The target, a PLAT domain-containing protein from Orbiliaceae: MAPAYSITITIKNDADFPLTFTGHGGQTGSDFEKYPPQVISGHSSETFKETLDEIKDSEEGNASWNMLDQENFDFIDLKLTWLSGQEPSFKAEITGDDNEKYELTSTVDGSTTVNVTVTLSKK

The starting design, an 86-residue minibinder: SSKYFQIAYVRENKKTGEDEAVYLTFFVDDGDAHIIEPIIAPPELYDEIVEEYGKGDIPLYIVEGENVKEKARKLVEEMKEELLNQ

Predicted complex (target, then binder):
Amino acid sequence: MAPAYSITITIKNDADFPLTFTGHGGQTGSDFEKYPPQVISGHSSETFKETLDEIKDSEEGNASWNMLDQENFDFIDLKLTWLSGQEPSFKAEITGDDNEKYELTSTVDGSTTVNVTVTLSKK
Amino acid sequence: SSKYFQIAYVRENKKTGEDEAVYLTFFVDDGDAHIIEPIIAPPELYDEIVEEYGKGDIPLYIVEGENVKEKARKLVEEMKEELLNQ
């Protein structure tokens, strides 16, 4: 039986430094078919996936990573949030020291089977 | 051989002007160093953090003085090269 909702998130780390997992939360009642990656090496991609058998009004899913920009010795946080619903949502943002040196872009396809690609790169 | 190392230092947060104690554990893998878990804490906790983590088996390096960010950056580069050769 197919789930009522799934989101597959690919994170493309085009920066020179690894992203290290700092935490997550699932949407209420969800399962991670593939768990968020612990490390996303520089110039590498990793994918994770969450499923939900029933769409509910609940807490957003979230996942986060920290990167040390070893060239400038500054910390950058990547934060993702998503929510199932009538109009599914996805948000990606970077915060932290001197984060203006980095660019974050994303593409989002689908509504109940959602495919996301997030790309972090240095400007 | 261990592919882990730790550094500790106090920095000034450029946005707030406040001092912060920073403690980082690095894992070196395939030529990359990545943070396992960064700790940024009030500066009054620095001595306690250094004392507690200095008891472990992972080498802890104290970075002090002027240009602490540049010194930390150079130390990480040196440790990456040293641990790659193990």

The site centred on the target strands carrying Leu68, Phe73 and Phe75, flanked by Thr20, Asn66 and an acidic loop running from Gly96 to Asp98. Binder residues from the first two strands and second helix surrounded the target's Phe73, while the binder's Arg11, Val22, Leu24 and Ile40 covered its neighbour Phe75. The binder's third strand made backbone hydrogen bonds to the target's Thr20 and Gln70. All structures, and every verdict on whether binding rose, fell or held, were computed rather than measured.

The binder bearing Lys15→Asn/Ile35→Tyr was predicted to stick about as well as the starting design, which remained the running best. Asn15 kept the hydrogen bond to the target's Gly96 backbone. Tyr35 gained a hydrogen bond to the target's Asn66 and reached Phe75, but gave up the backbone bond to Thr20, perhaps an even trade.

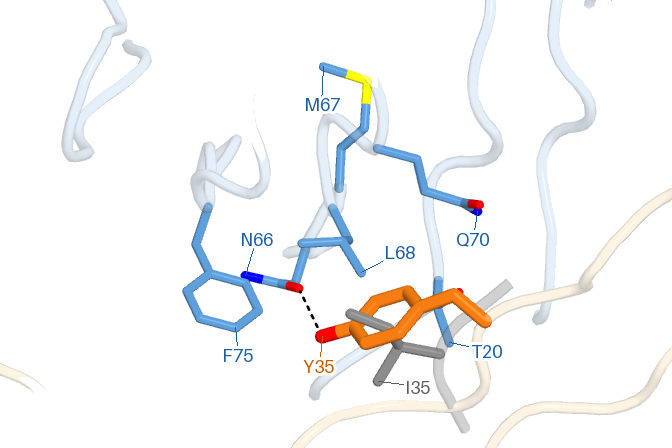
Ile35→Tyr, with the old side chain in gray, the new in orange, and target residues including Thr20, Asn66 and Phe75 in blue. Throughout, dashed lines are the polar contacts of just the one model drawn; the discussion ignores those that don't recur across predictions.

My read on Ile35→His was a predicted gain in affinity, and this mutant became the running best. From the third strand, His35 hydrogen-bonded to the target's Asn66 while keeping the backbone bond to Thr20 and lying against Met67 and Leu68. The compact polar ring apparently allowed both bonds where tyrosine had managed one.

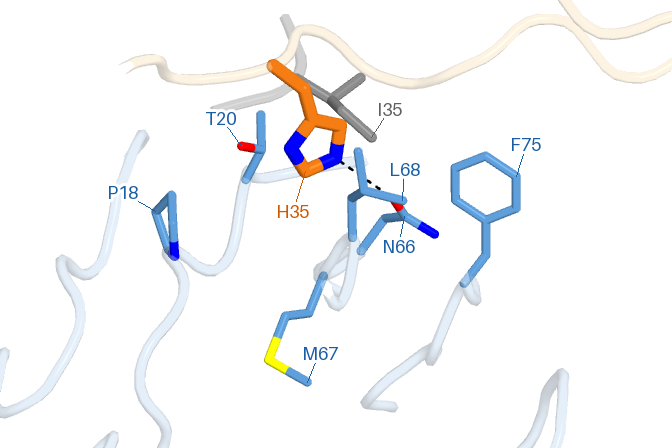
Ile35→His beside the target's Thr20, Asn66, Met67 and Leu68.

As a result of Arg11→Tyr/Lys69→Phe, computed affinity decreased sharply. The edits removed salt bridges from the first strand to the target's Asp97 and from the second helix to its Asp74. That may have mattered, but the mutant could not be placed reliably, so there were no new contacts to interpret.

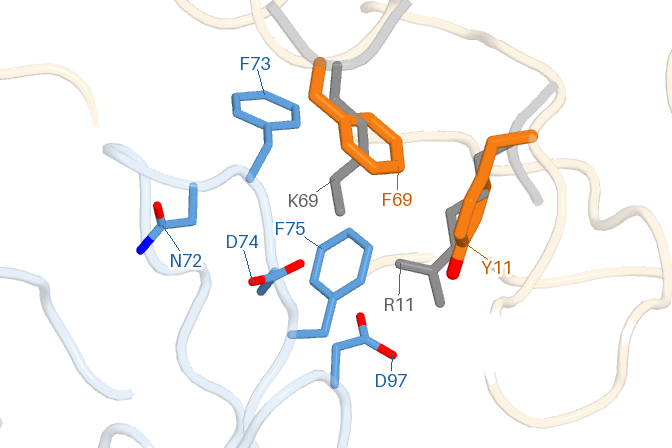
Arg11→Tyr/Lys69→Phe laid onto the earlier design's pose, near the target's Phe73, Asp74, Phe75 and Asp97.

Lys80→Ile left the binder gripping more tightly in the model, and was carried forward. Both side chains, on the second helix, only grazed the target's Gln70, and the binder's Ala33 lost its backbone bond to that residue. The contacts did not explain the gain.

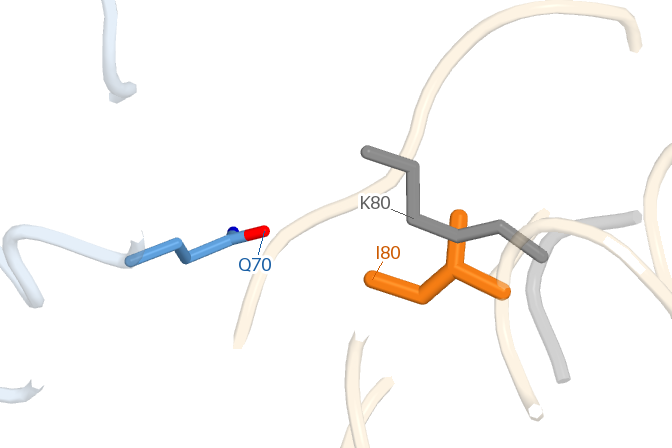
Lys80→Ile near the target's Gln70.

Introduced into the binder, Lys15→Arg/Arg73→Val gave a lower predicted affinity. Arg15 added a salt bridge to the target's Asp97, while Val73 kept contact with the target's Phe73 but no longer reached Glu71. I suspected the shortened helix side chain, though the edits were not separated.

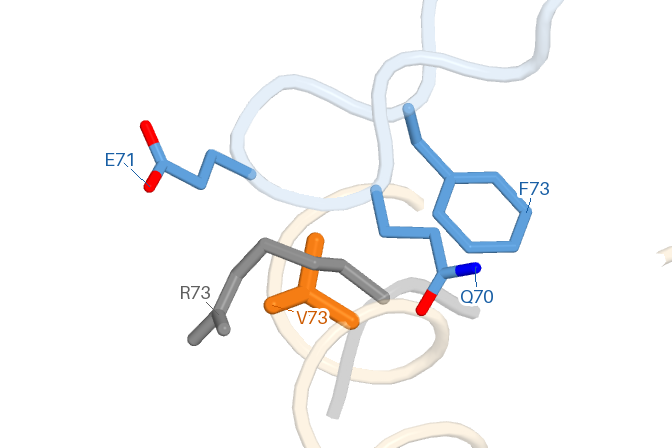
Arg73→Val beside the target's Gln70, Glu71 and Phe73.

The binder bearing Tyr9→Ile/Ala72→Ile was predicted to stick far worse than the running best. The original residues met the target's Phe73 from strand and helix, and the mutant had no trustworthy placement. Removing a ring on one side and adding bulk on the other may have deformed that pocket.

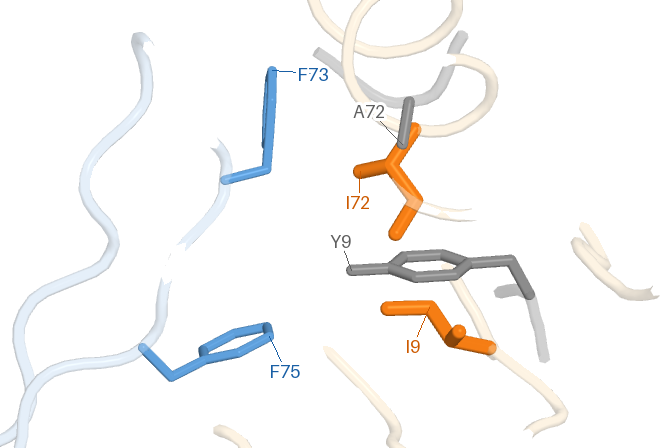
Tyr9→Ile/Ala72→Ile with the target's Phe73 and Phe75.

I read Ile40→Ser/Arg73→Met as a large loss in computed affinity. Met73 still touched the target's Glu71 and Phe73, and added Asn72. On the fourth strand, small, polar Ser40 lost isoleucine's hold on the target's Phe75, a plausible cost that this pair could not isolate.

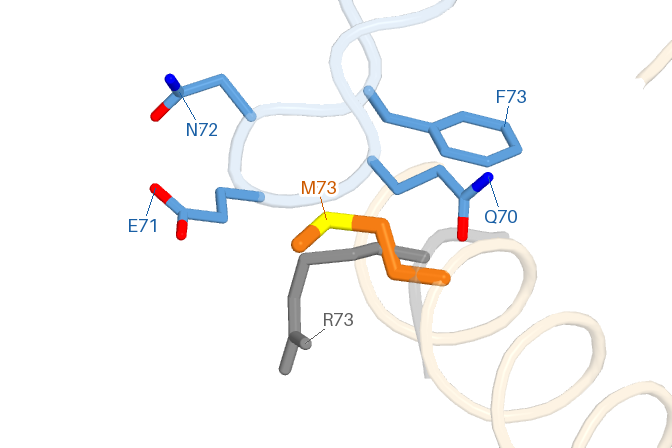
Arg73→Met beside the target's Glu71, Asn72 and Phe73.

With His35→Val, predicted affinity fell steeply. Valine retained the backbone bond to the target's Thr20 and the contact with Leu68, but neither hydrogen-bonded to Asn66 nor reached Met67. A short hydrophobic side chain seemed a poor match for this partly polar patch.

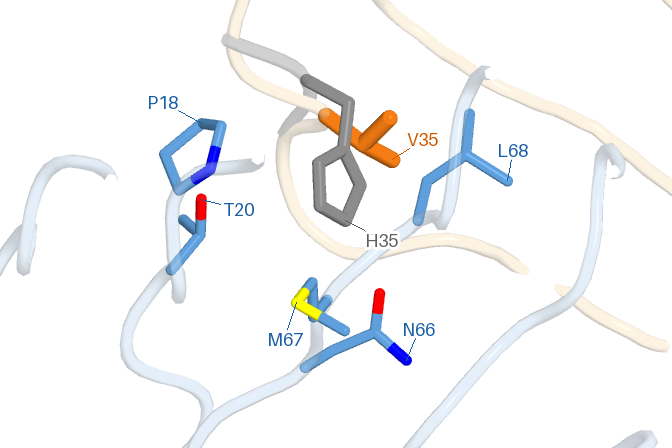
His35→Val with the target's Thr20, Asn66, Met67 and Leu68.

Ile7→Met was expected to leave the binder holding much less tightly. Either first-strand residue touched the target's Phe73, so the contacts offered little explanation. Possibly branched isoleucine supported the strand and pocket better than flexible methionine.

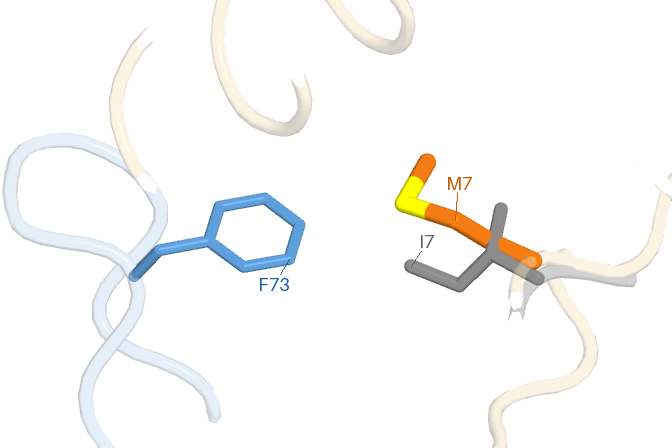
Ile7→Met against the target's Phe73.

Introduced into the second helix, Val76→Ile badly compromised modelled affinity. Ile76 still met the target's Phe73, but the binder's Ile7 lost that ring and its Arg73 lost the target's Glu71. One extra carbon may have overfilled a snug pocket.

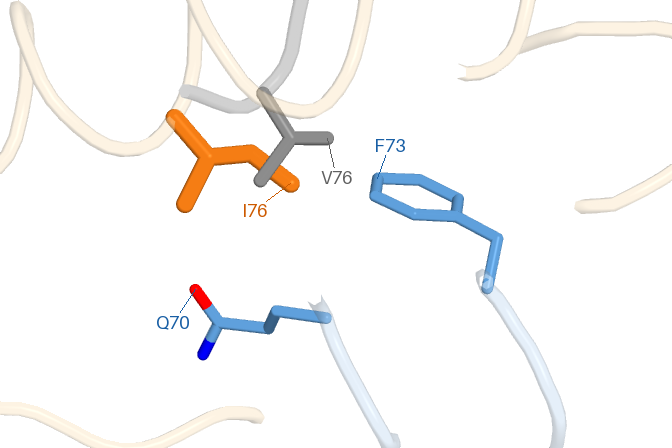
Val76→Ile beside the target's Gln70 and Phe73.

The mutant bearing Arg11→His/Lys14→Tyr was predicted to stick about as well as the running best, and was not kept. His11 lost the salt bridge to the target's Asp97, and Tyr14 replaced the one to the target's Asp98 with a hydrogen bond. A new bridge from the binder's Lys15 to the target's Glu100 may have helped compensate.

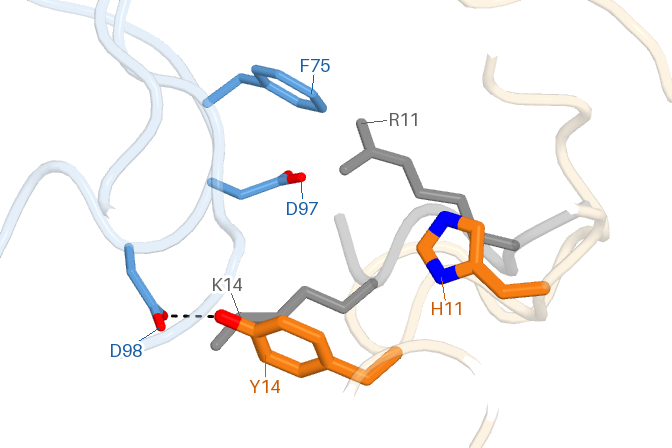
Arg11→His/Lys14→Tyr near the target's Phe75, Asp97 and Asp98.

My read on Asp32→Phe/Lys69→Leu was a gain in predicted affinity, and both edits joined the running best. Third-strand Phe32, like the aspartate, merely brushed the target's Ser41. Leu69 surrendered the salt bridge to the target's Asp74 but stayed against Phe73, while the binder's Lys14 picked up that bridge. Leucine plausibly made a better wall for the aromatic ring, though either edit could have contributed.

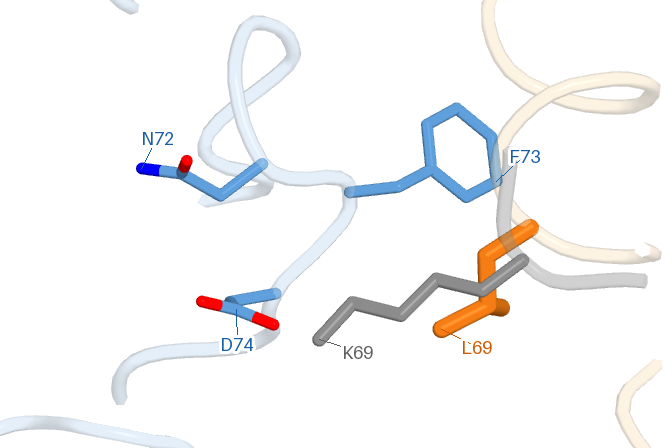
Lys69→Leu beside the target's Asn72, Phe73 and Asp74.

As a result of the reversion His35→Ile, computed affinity decreased. Isoleucine rested against the target's Asn66, Leu68 and Phe75 but here made neither of histidine's hydrogen bonds, again suggesting that packing alone could not replace them.

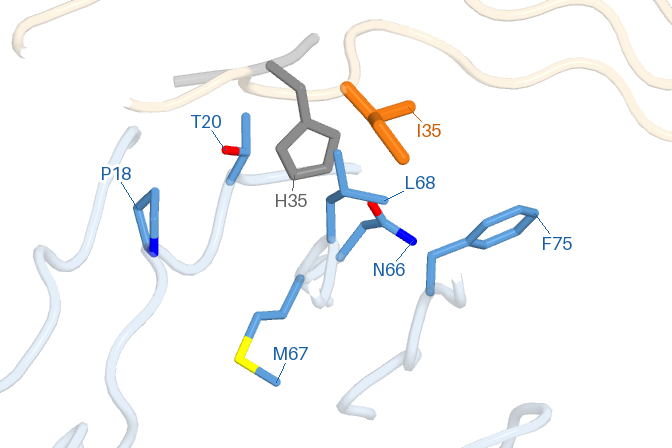
His35→Ile with the target's Thr20, Asn66, Leu68 and Phe75.

Phe26→Leu left the binder, by prediction, attached far more loosely. The second-strand phenylalanine had lain against the target's Leu68, which leucine scarcely reached. The ring's size seemed to matter beyond simple hydrophobicity.

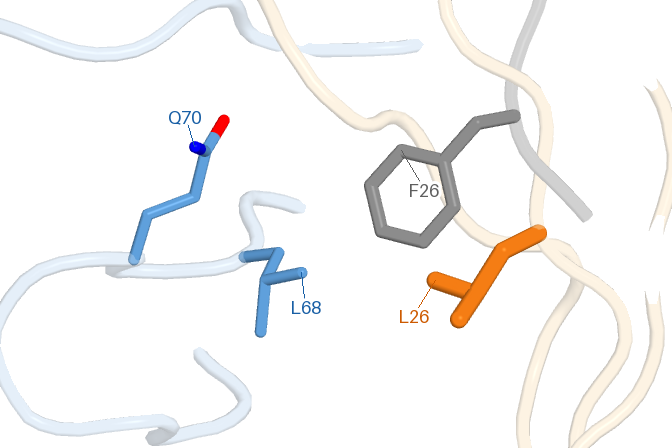
Phe26→Leu near the target's Leu68 and Gln70.

Placed in the same strand, Val22→Leu gave a reduced modelled affinity. Leucine kept valine's contact with the target's Phe75, but the binder's Ile40 lost its own, and Lys14 lost its bridge to the target's Asp98. The larger side chain may have crowded its neighbours.

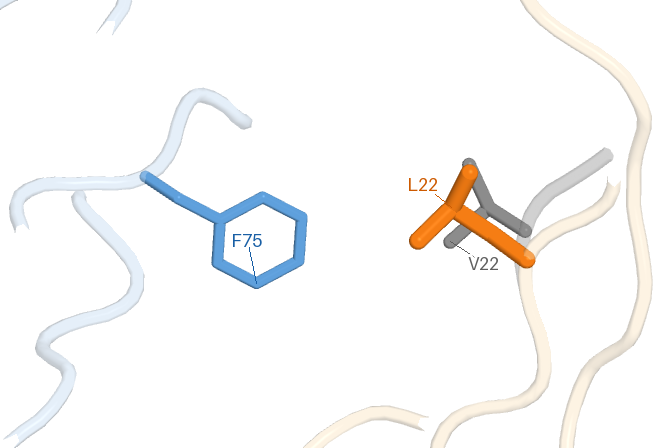
Val22→Leu against the target's Phe75.

The binder bearing Arg11→Lys was predicted to stick much worse than the running best. Despite keeping the charge, lysine made no lasting contact. The bridge to the target's Asp97 disappeared, the binder shifted, and its Lys14 lost both salt bridges. Arginine's reach may have anchored this region, although the earlier Arg11→His/Lys14→Tyr mutant suggested it was dispensable in some settings.

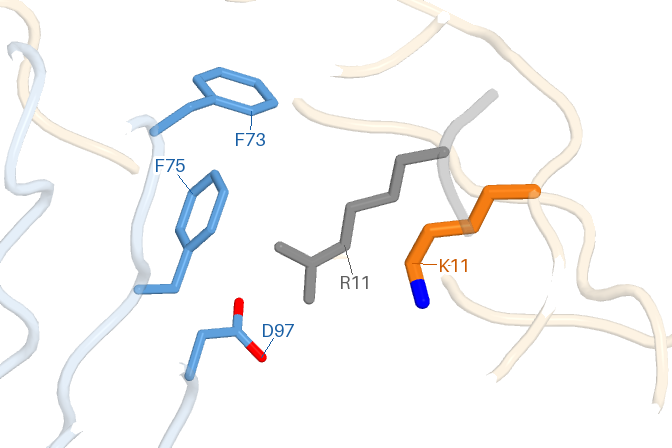
Arg11→Lys with the target's Phe73, Phe75 and Asp97.

I read Leu69→Arg as a loss in predicted affinity. Arginine stayed against the target's Phe73 and restored this position's bridge to Asp74, but the binder's Arg73 came off the ring. An uncharged hydrophobic side chain appeared to be worth more here than an ion pair.

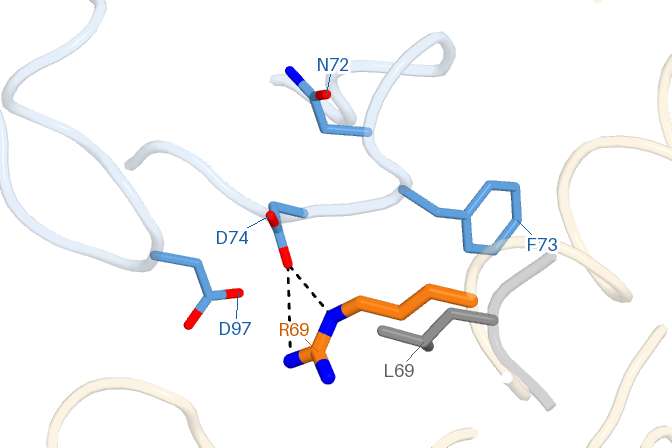
Leu69→Arg near the target's Asn72, Phe73, Asp74 and Asp97.

The best design overall carried Asp32→Phe/Ile35→His/Lys69→Leu/Lys80→Ile and was predicted to bind far better than the start, with a confidently modelled interface: SSKYFQIAYVRENKKTGEDEAVYLTFFVDDGFAHHIEPIIAPPELYDEIVEEYGKGDIPLYIVEGENVLEKARKLVEEMIEELLNQ

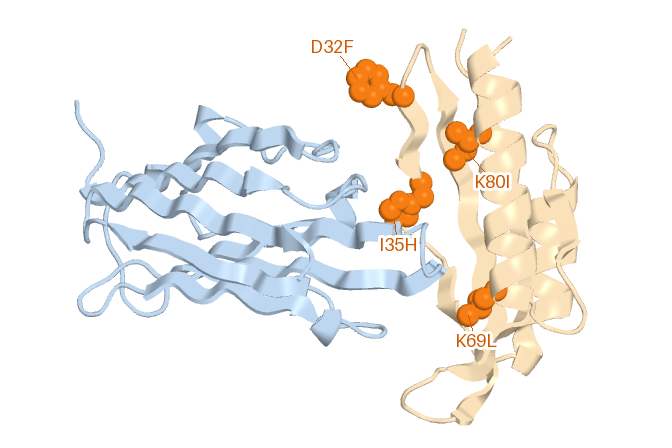
The final complex, with the target pale blue, the binder pale orange, and side chains differing from the start as orange spheres.

Taken together, the predictions favored a close hydrophobic fit around the target's two phenylalanines. The binder's Ile7, Tyr9, Leu24, Leu69, Ala72, Arg73 and Val76 enclosed the target's Phe73, and the binder's Val22, Leu24, Pro38 and Ile40 covered the target's Phe75. Alongside these, they favored an aromatic ring at binder position 26 to reach the target's Leu68, and histidine at binder position 35 to bond with both Thr20 and Asn66 of the target. Basic binder residues at 11, 14 and 15 complemented the target's acidic edge, with arginine much preferred to lysine at 11. The binder's Ile80 helped for no evident reason, and its Phe32 was never assessed alone.

The predictions argued against extra bulk at binder positions 22 and 76, methionine at 7, leucine at 26, purely aliphatic side chains at 35, and trading leucine at 69 for a salt-bridging arginine. Around the target's aromatic rings, even conservative edits could be costly in the model.